# Mutating a minibinder against Alba

The target was the DNA/RNA-binding protein Alba from the TACK group.

Target sequence: MSKANKKTEEENVAEQKEAAPSAPQKKSEPNVIYIGKKGVMAYVLSAVLQLSQSPFVVLKSRGRAISKAVDVSQVLINRFGDGKYFVKEVNLGTETLQAPDGTSRNVSTIDIVVSKKA

Starting binder: GEEEDEEEEYEKVREIFEEVAEKYGYSPEEVERALRAFQSEGLDYEELRRLSEEQRFALFMYFVEQA

Predicted structure:
Amino acid sequence: MSKANKKTEEENVAEQKEAAPSAPQKKSEPNVIYIGKKGVMAYVLSAVLQLSQSPFVVLKSRGRAISKAVDVSQVLINRFGDGKYFVKEVNLGTETLQAPDGTSRNVSTIDIVVSKKA
Amino acid sequence: GEEEDEEEEYEKVREIFEEVAEKYGYSPEEVERALRAFQSEGLDYEELRRLSEEQRFALFMYFVEQA
């Protein structure tokens, strides 16, 4: 009964395994938001809520999501910060990704640290 | 069934946007635009509910200006 086999099963169709294995979520650090396929405002709201409880938030993204992470940071600061948020740090890097078929690719990465003033 | 949760959630979002619009003098058409943008961005009610009044206004304005 508790097996939430409800529906939110994995998006991938190969659903049979339920629980997806549980879609291994990378929810690792409390102040980190990984920028993915959702719209900009979904990430902005997550960041606003994180900043209500913490002095900073890190927006992490890679590849084509980098432009979205920049947009998230600027909407967060300009529309929700009321002069209290600023970009404290930007770190650029490269990550090697391995696909299940064994191929690998290098992708650019960015971490944007948005902090509260004071 | 259990689809009631989705309709109930939608109506709660509408109530929030209507309150913002009434307080700041925005039209029902602007409320509908904001609702459509909210849904298209994949936001959910629980995140909206946790925002302050000022943050809800900022969100509403962002969606109204997206037109």

The structures and binding changes below are computer predictions for each variant, not measurements.

## Step 1: E to K at position 41

With K at position 41, the complex was predicted to form less readily. In the binder's second helix, E41 had lain against target G39 and M41 and hydrogen-bonded to the backbone of target V40 and M41. Lysine cannot accept such bonds, which may explain why the variant had no reliable placement. E41 stayed.

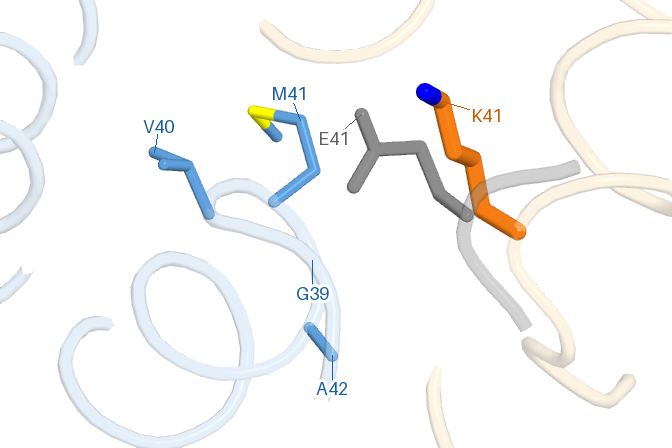
E to K at position 41 near target G39 to A42, with the old side chain gray, the new one orange and target residues blue. Each close-up shows one of several predicted models, with close polar atoms joined by dashes; only those that persist from model to model count as bonds in the text.

## Step 2: L to E at position 59, Y to G at 62, E to V at 65

These mutations weakened predicted affinity and were dropped. In the fourth helix, L59 had touched target M41, L45 and F80, Y62 had met target M41, V75 and R79, and E65 had formed a salt bridge with that arginine. The variant had no dependable pose, plausibly because it surrendered nonpolar packing and a charge pair together.

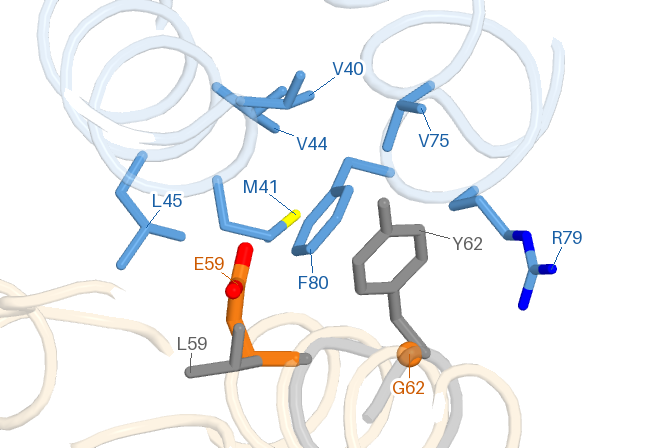
L to E at position 59 and Y to G at 62, overlaid on the earlier pose near target M41, L45, R79 and F80.

## Step 3: E to V at position 47, M to K at 61, Y to W at 62

The computed effect on binding was strongly favorable, and all three mutations were carried forward. Position 47, in the third helix, exchanged a hydrogen bond to target S46 for packing against L45 and L49. W62 set a larger ring against the same target residues as tyrosine, while K61 lost methionine's faint touch on target R79.

Added nonpolar burial probably outweighed the losses, which included binder E41's bonds to the target backbone, but no single mutation could be credited.

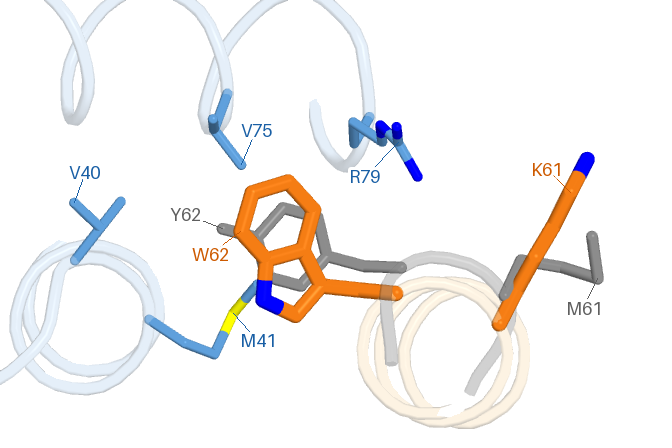
Y to W at position 62 and M to K at 61, with target V40, M41, V75 and R79.

## Step 4: E to A at position 15, E to Q at 41, L to I at 43

With these mutations, the complex was expected to form more readily, and the variant became the best design so far. The pose shifted. Q41 regained the hydrogen bonds to the backbone of target V40 and M41, and its own backbone bonded to that of target G39. An amide can satisfy backbone groups without burying a charge.

In the following loop, I43 added target M41 to leucine's contacts with A42 and L45. Position 15, in the first helix, had no lasting contact either way. The individual contributions were not separated.

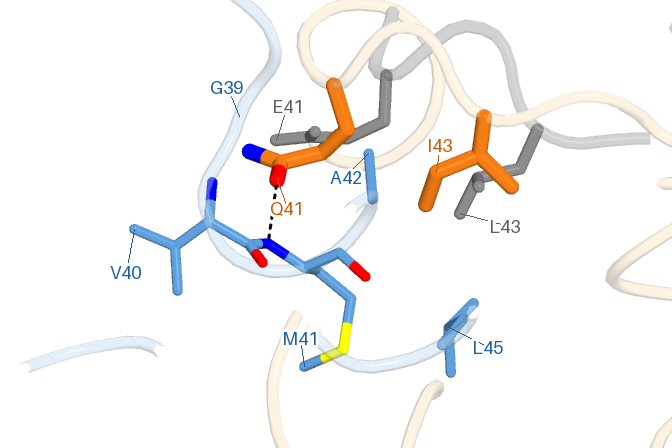
E to Q at position 41 and L to I at 43, with target G39 to A42 and L45.

## Step 5: Q to L at position 55

Leucine at position 55 sharply weakened predicted affinity and was rejected. Q55, in the fourth helix, had rested on target F80, whereas leucine met V48 instead. A more hydrophobic side chain was evidently not enough, even beside nonpolar partners.

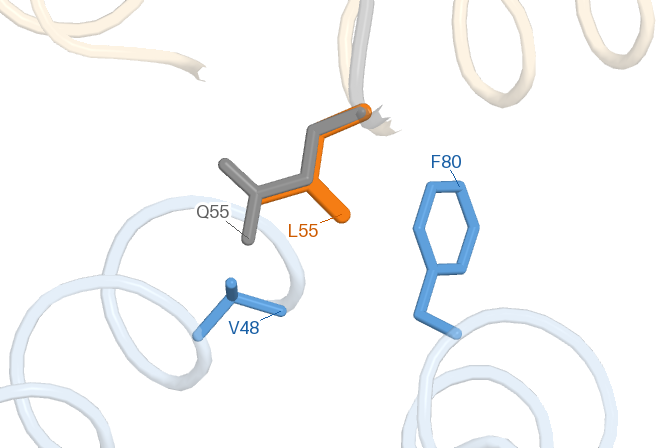
Q to L at position 55 near target V48 and F80, with the old binder overlaid on the new pose.

## Step 6: G to T at position 42, L to W at 51, A to G at 58

The modelled effect on binding was strongly unfavorable, and the set was discarded. Binder loop residues G42 and L51 had respectively grazed target K38 and A42 and packed against L45, while binder A58 had touched target F80. No trustworthy pose emerged. Crowded loops or a fourth helix loosened by glycine could have been responsible.

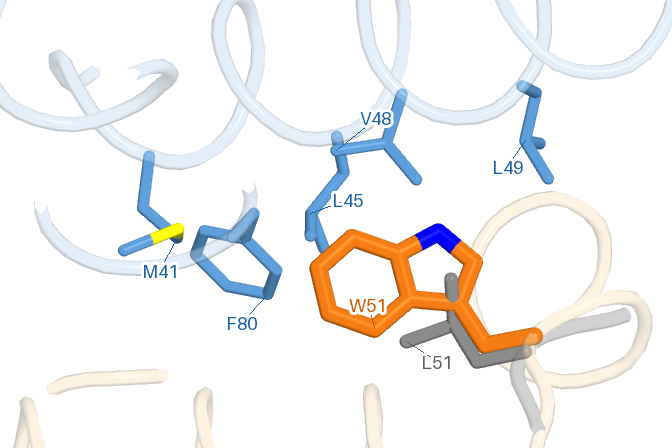
L to W at position 51, overlaid on the earlier pose near target L45, V48 and L49.

## Step 7: A to E at position 58

With E at position 58, the complex was predicted to form more readily, and the mutation was kept. Glutamate preserved alanine's contact with target F80 and added a salt bridge to R79. Its chemistry seemed to suit both neighbors, offering a hydrocarbon stem to the ring and a negative tip to the arginine.

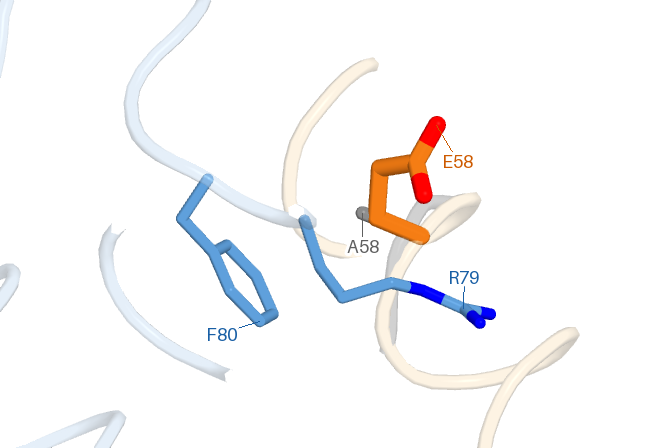
A to E at position 58, with target R79 and F80.

## Step 8: Q to V at position 55

Valine at position 55 lowered predicted affinity, so glutamine remained. Both touched target F80, and binder L51 even gained contact with target L49. The contacts did not explain the loss, though valine is generally less comfortable in a helix.

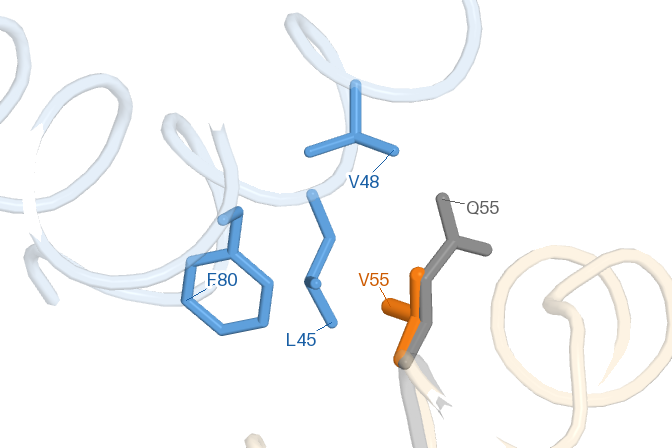
Q to V at position 55, with target L45, V48 and F80.

## Step 9: Q to M at position 41, R to K at 50, E to M at 58

The computed effect on binding was markedly unfavorable, and none of these was retained. The methionines could reproduce neither Q41's side-chain hydrogen bonds nor E58's salt bridge, and lysine replaced a third-helix arginine that had leaned on target L49. Losing both polar anchors may explain why the binder's placement became uncertain.

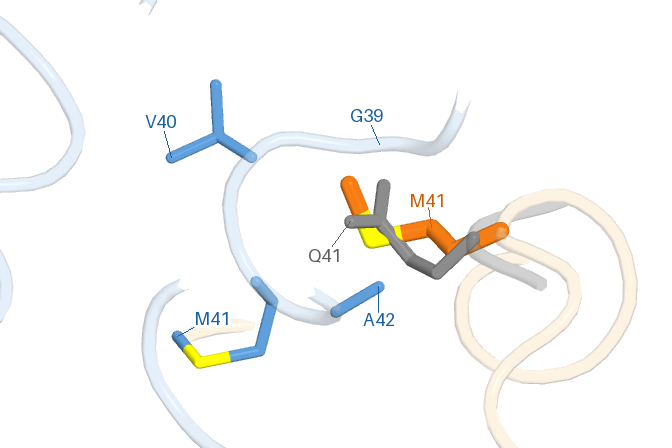
Q to M at position 41, overlaid on the earlier pose near target G39 to A42.

## Step 10: L to K at position 51, Q to E at 55, E to D at 65

With these mutations, the complex was expected to form far less readily, and they were dropped. Charges replaced binder residues that had touched target L45 and F80, and the acid paired with target R79 was shortened. Any of these could have contributed, and there was no reliable pose to inspect.

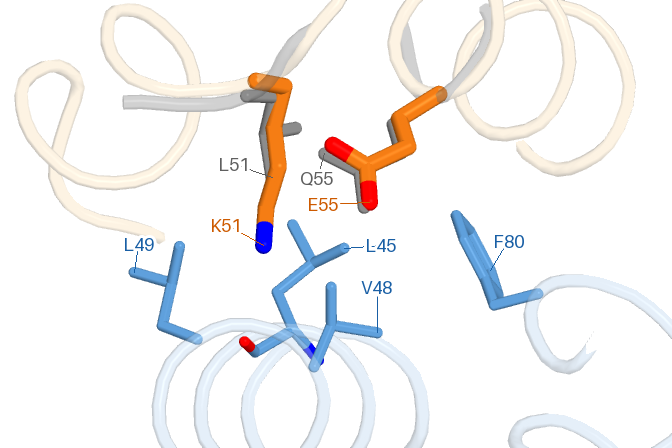
L to K at position 51 and Q to E at 55, overlaid on the earlier pose near target L45, V48, L49 and F80.

## Step 11: E to Y at position 58, L to E at 59, E to P at 65

This combination greatly weakened predicted affinity and was set aside. It removed both acids paired with target R79, put a charge where leucine had met target M41 and L45, and introduced a helix-breaking proline. Together these liabilities probably accounted for the lack of a settled pose.

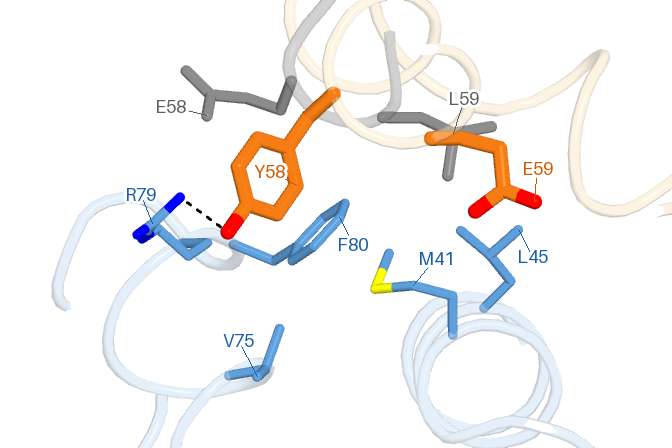
E to Y at position 58 and L to E at 59, with target M41, L45, R79 and F80.

## Step 12: Q to R at position 41, L to N at 48, L to F at 59

The modelled effect on binding was strongly unfavorable, and the variant, which had no credible pose, was rejected. Like lysine, arginine could not accept hydrogen bonds from the target backbone. Asparagine replaced a third-helix leucine that had only brushed target L45, and phenylalanine added bulk facing target M41 and L45. The blame could not be apportioned.

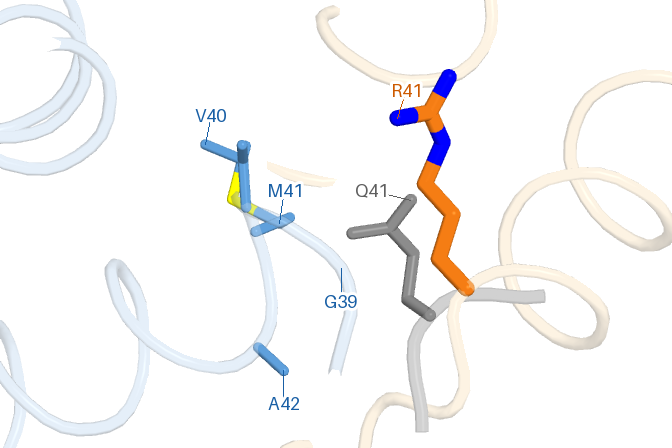
Q to R at position 41, overlaid on the earlier pose near target G39 to A42.

## Step 13: L to A at position 59

With A at position 59, the complex was predicted to form more readily, giving a new best design so far. Alanine gave up target M41 but kept L45. Meanwhile, binder L51 reached target L49, and binder Q55 reached target V48. Removing the branched leucine may have let these neighbors settle against the target helix.

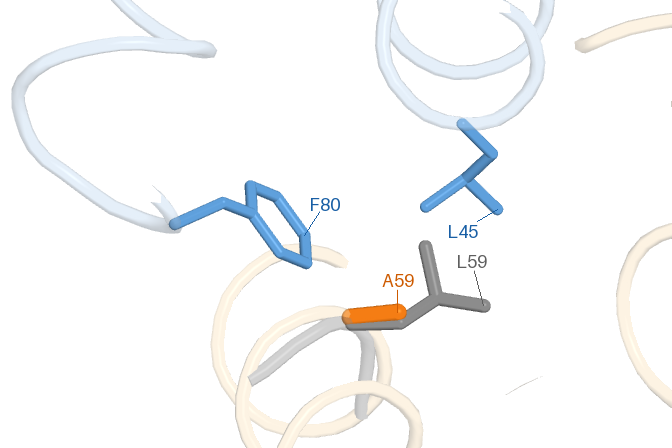
L to A at position 59 near target L45 and F80, with the old binder overlaid on the new pose.

## Step 14: I to K at position 43, Q to V at 55, E to Y at 65

These mutations cut predicted affinity sharply and were discarded. K43 lost isoleucine's hold on target M41, A42 and L45, and Y65 lost the salt bridge to target R79. V55 still touched target V48 and F80, although valine had already fared worse alone. New packing by binder L51 and F63 apparently could not compensate.

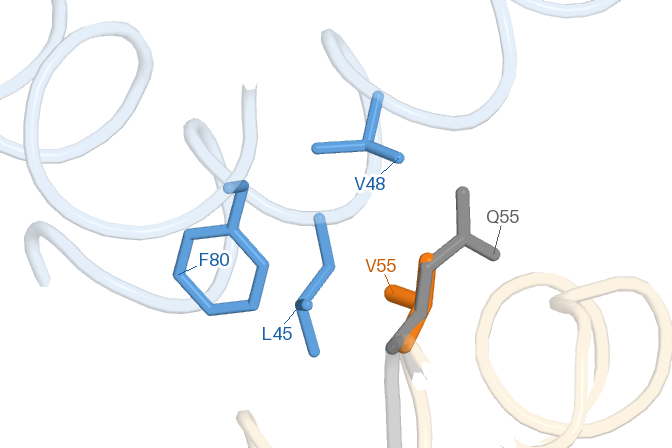
Q to V at position 55, with target L45, V48 and F80.

## Step 15: K to Y at position 61

The computed effect of Y at position 61 on binding was unfavorable, so lysine stayed. Both residues only skimmed target R79 from the fourth helix, leaving the decline unexplained by the contacts.

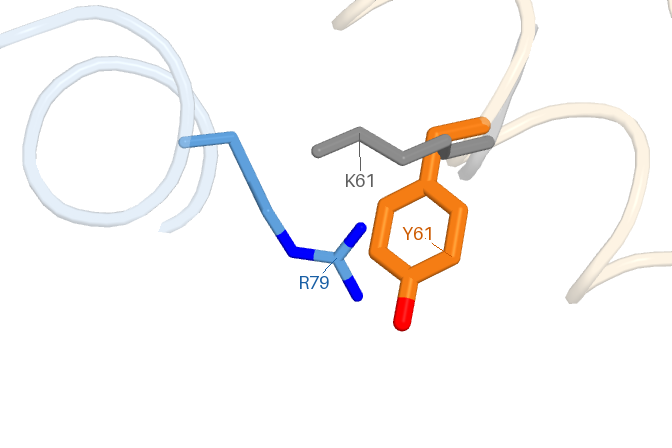
K to Y at position 61, with target R79.

## Step 16: E to K at position 9, V to P at 47, Q to N at 55

With these mutations, the complex was expected to form much less readily, and they were not kept. P47 held target L45 but lost L49, while binder L51 and A59 both left target L45, the former gaining V48. N55 kept glutamine's partners, and position 9 had no stable contact. Proline may have distorted the third helix, though it was not tested alone.

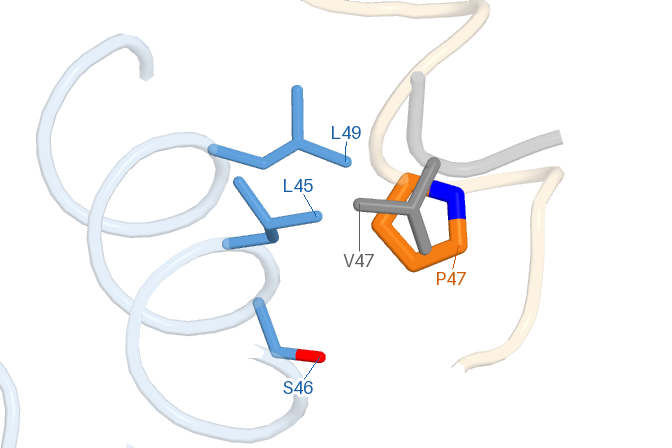
V to P at position 47, with target L45, S46 and L49.

## Step 17: D to E at position 44, R to Q at 50, A to M at 59

This set left predicted affinity about as it was and was not adopted. Loop position 44 still made no regular contact, and Q50 lay against target L49 as arginine had. M59 added target M41, and binder W62 gained target V40, without net benefit. Position 59 thus appeared to tolerate a longer, flexible nonpolar chain, at least in this combination.

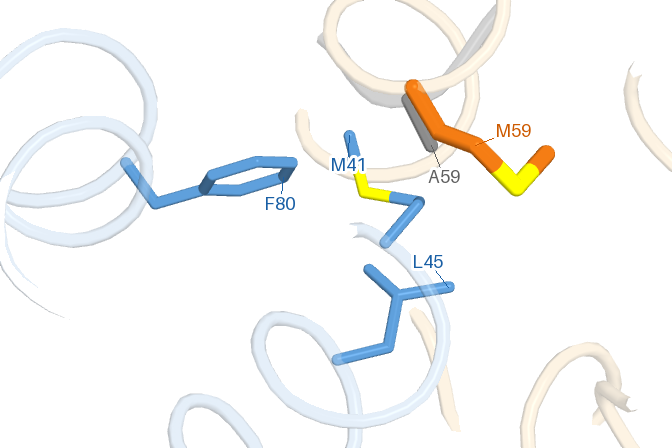
A to M at position 59, with target M41, L45 and F80.

## Step 18: E to S at position 2, D to S at 5, E to V at 9

The modelled effect on binding was essentially null, and the best design so far stood. These first-helix positions had no persistent target contact before or after, so their acids seemed dispensable. Binder W62 again picked up target V40.

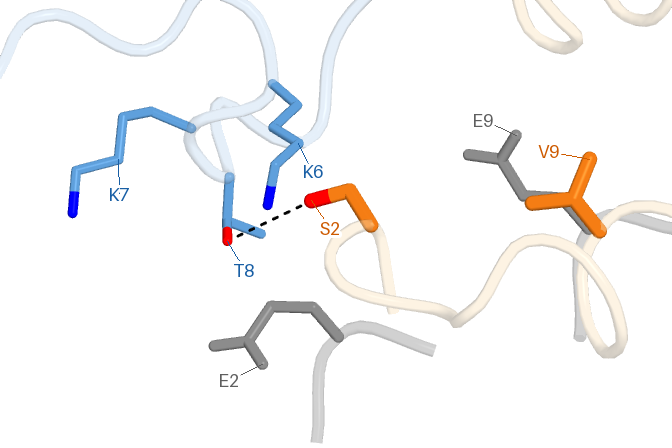
E to S at position 2 and E to V at 9 with target K6, K7 and T8, the old binder overlaid on the new pose.

## The final design

The best design overall came from step 13 and included the mutations of steps 3, 4 and 7. It was predicted to bind far better than the starting binder, with a confidently modelled interface.

Final binder: GEEEDEEEEYEKVRAIFEEVAEKYGYSPEEVERALRAFQSQGIDYEVLRRLSEEQRFEAFKWFVEQA

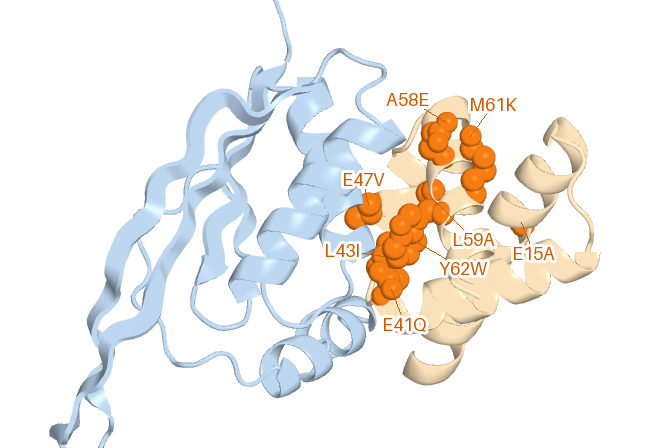
The final complex, with the target pale blue, the binder pale orange and side chains that differ from the start as orange spheres.

## What the target wants from a binder

The predictions favored nonpolar cover for target M41, L45, V48, L49 and F80. Binder I43, V47 and L51 supplied aliphatic packing, helped by the stems of R50 and Q55, while aromatic W62 and F63 met target M41. At position 59, alanine did better than leucine, and glutamine at 55 beat both nonpolar replacements tested alone.

Polar partners were favored at the edges: a hydrogen-bond acceptor such as binder Q41 for the backbone of target V40 and M41, and glutamates at binder positions 58 and 65 near target R79. In the final model, E65 held the salt bridge, while E58 only packed against target F80.

The predictions disfavored a positive charge at binder position 41 and tyrosine at 61. On weaker evidence from combined mutations, they also argued against charges at 43, 51 or 59, loss of the acids near target R79, and proline or glycine in the contacting helices.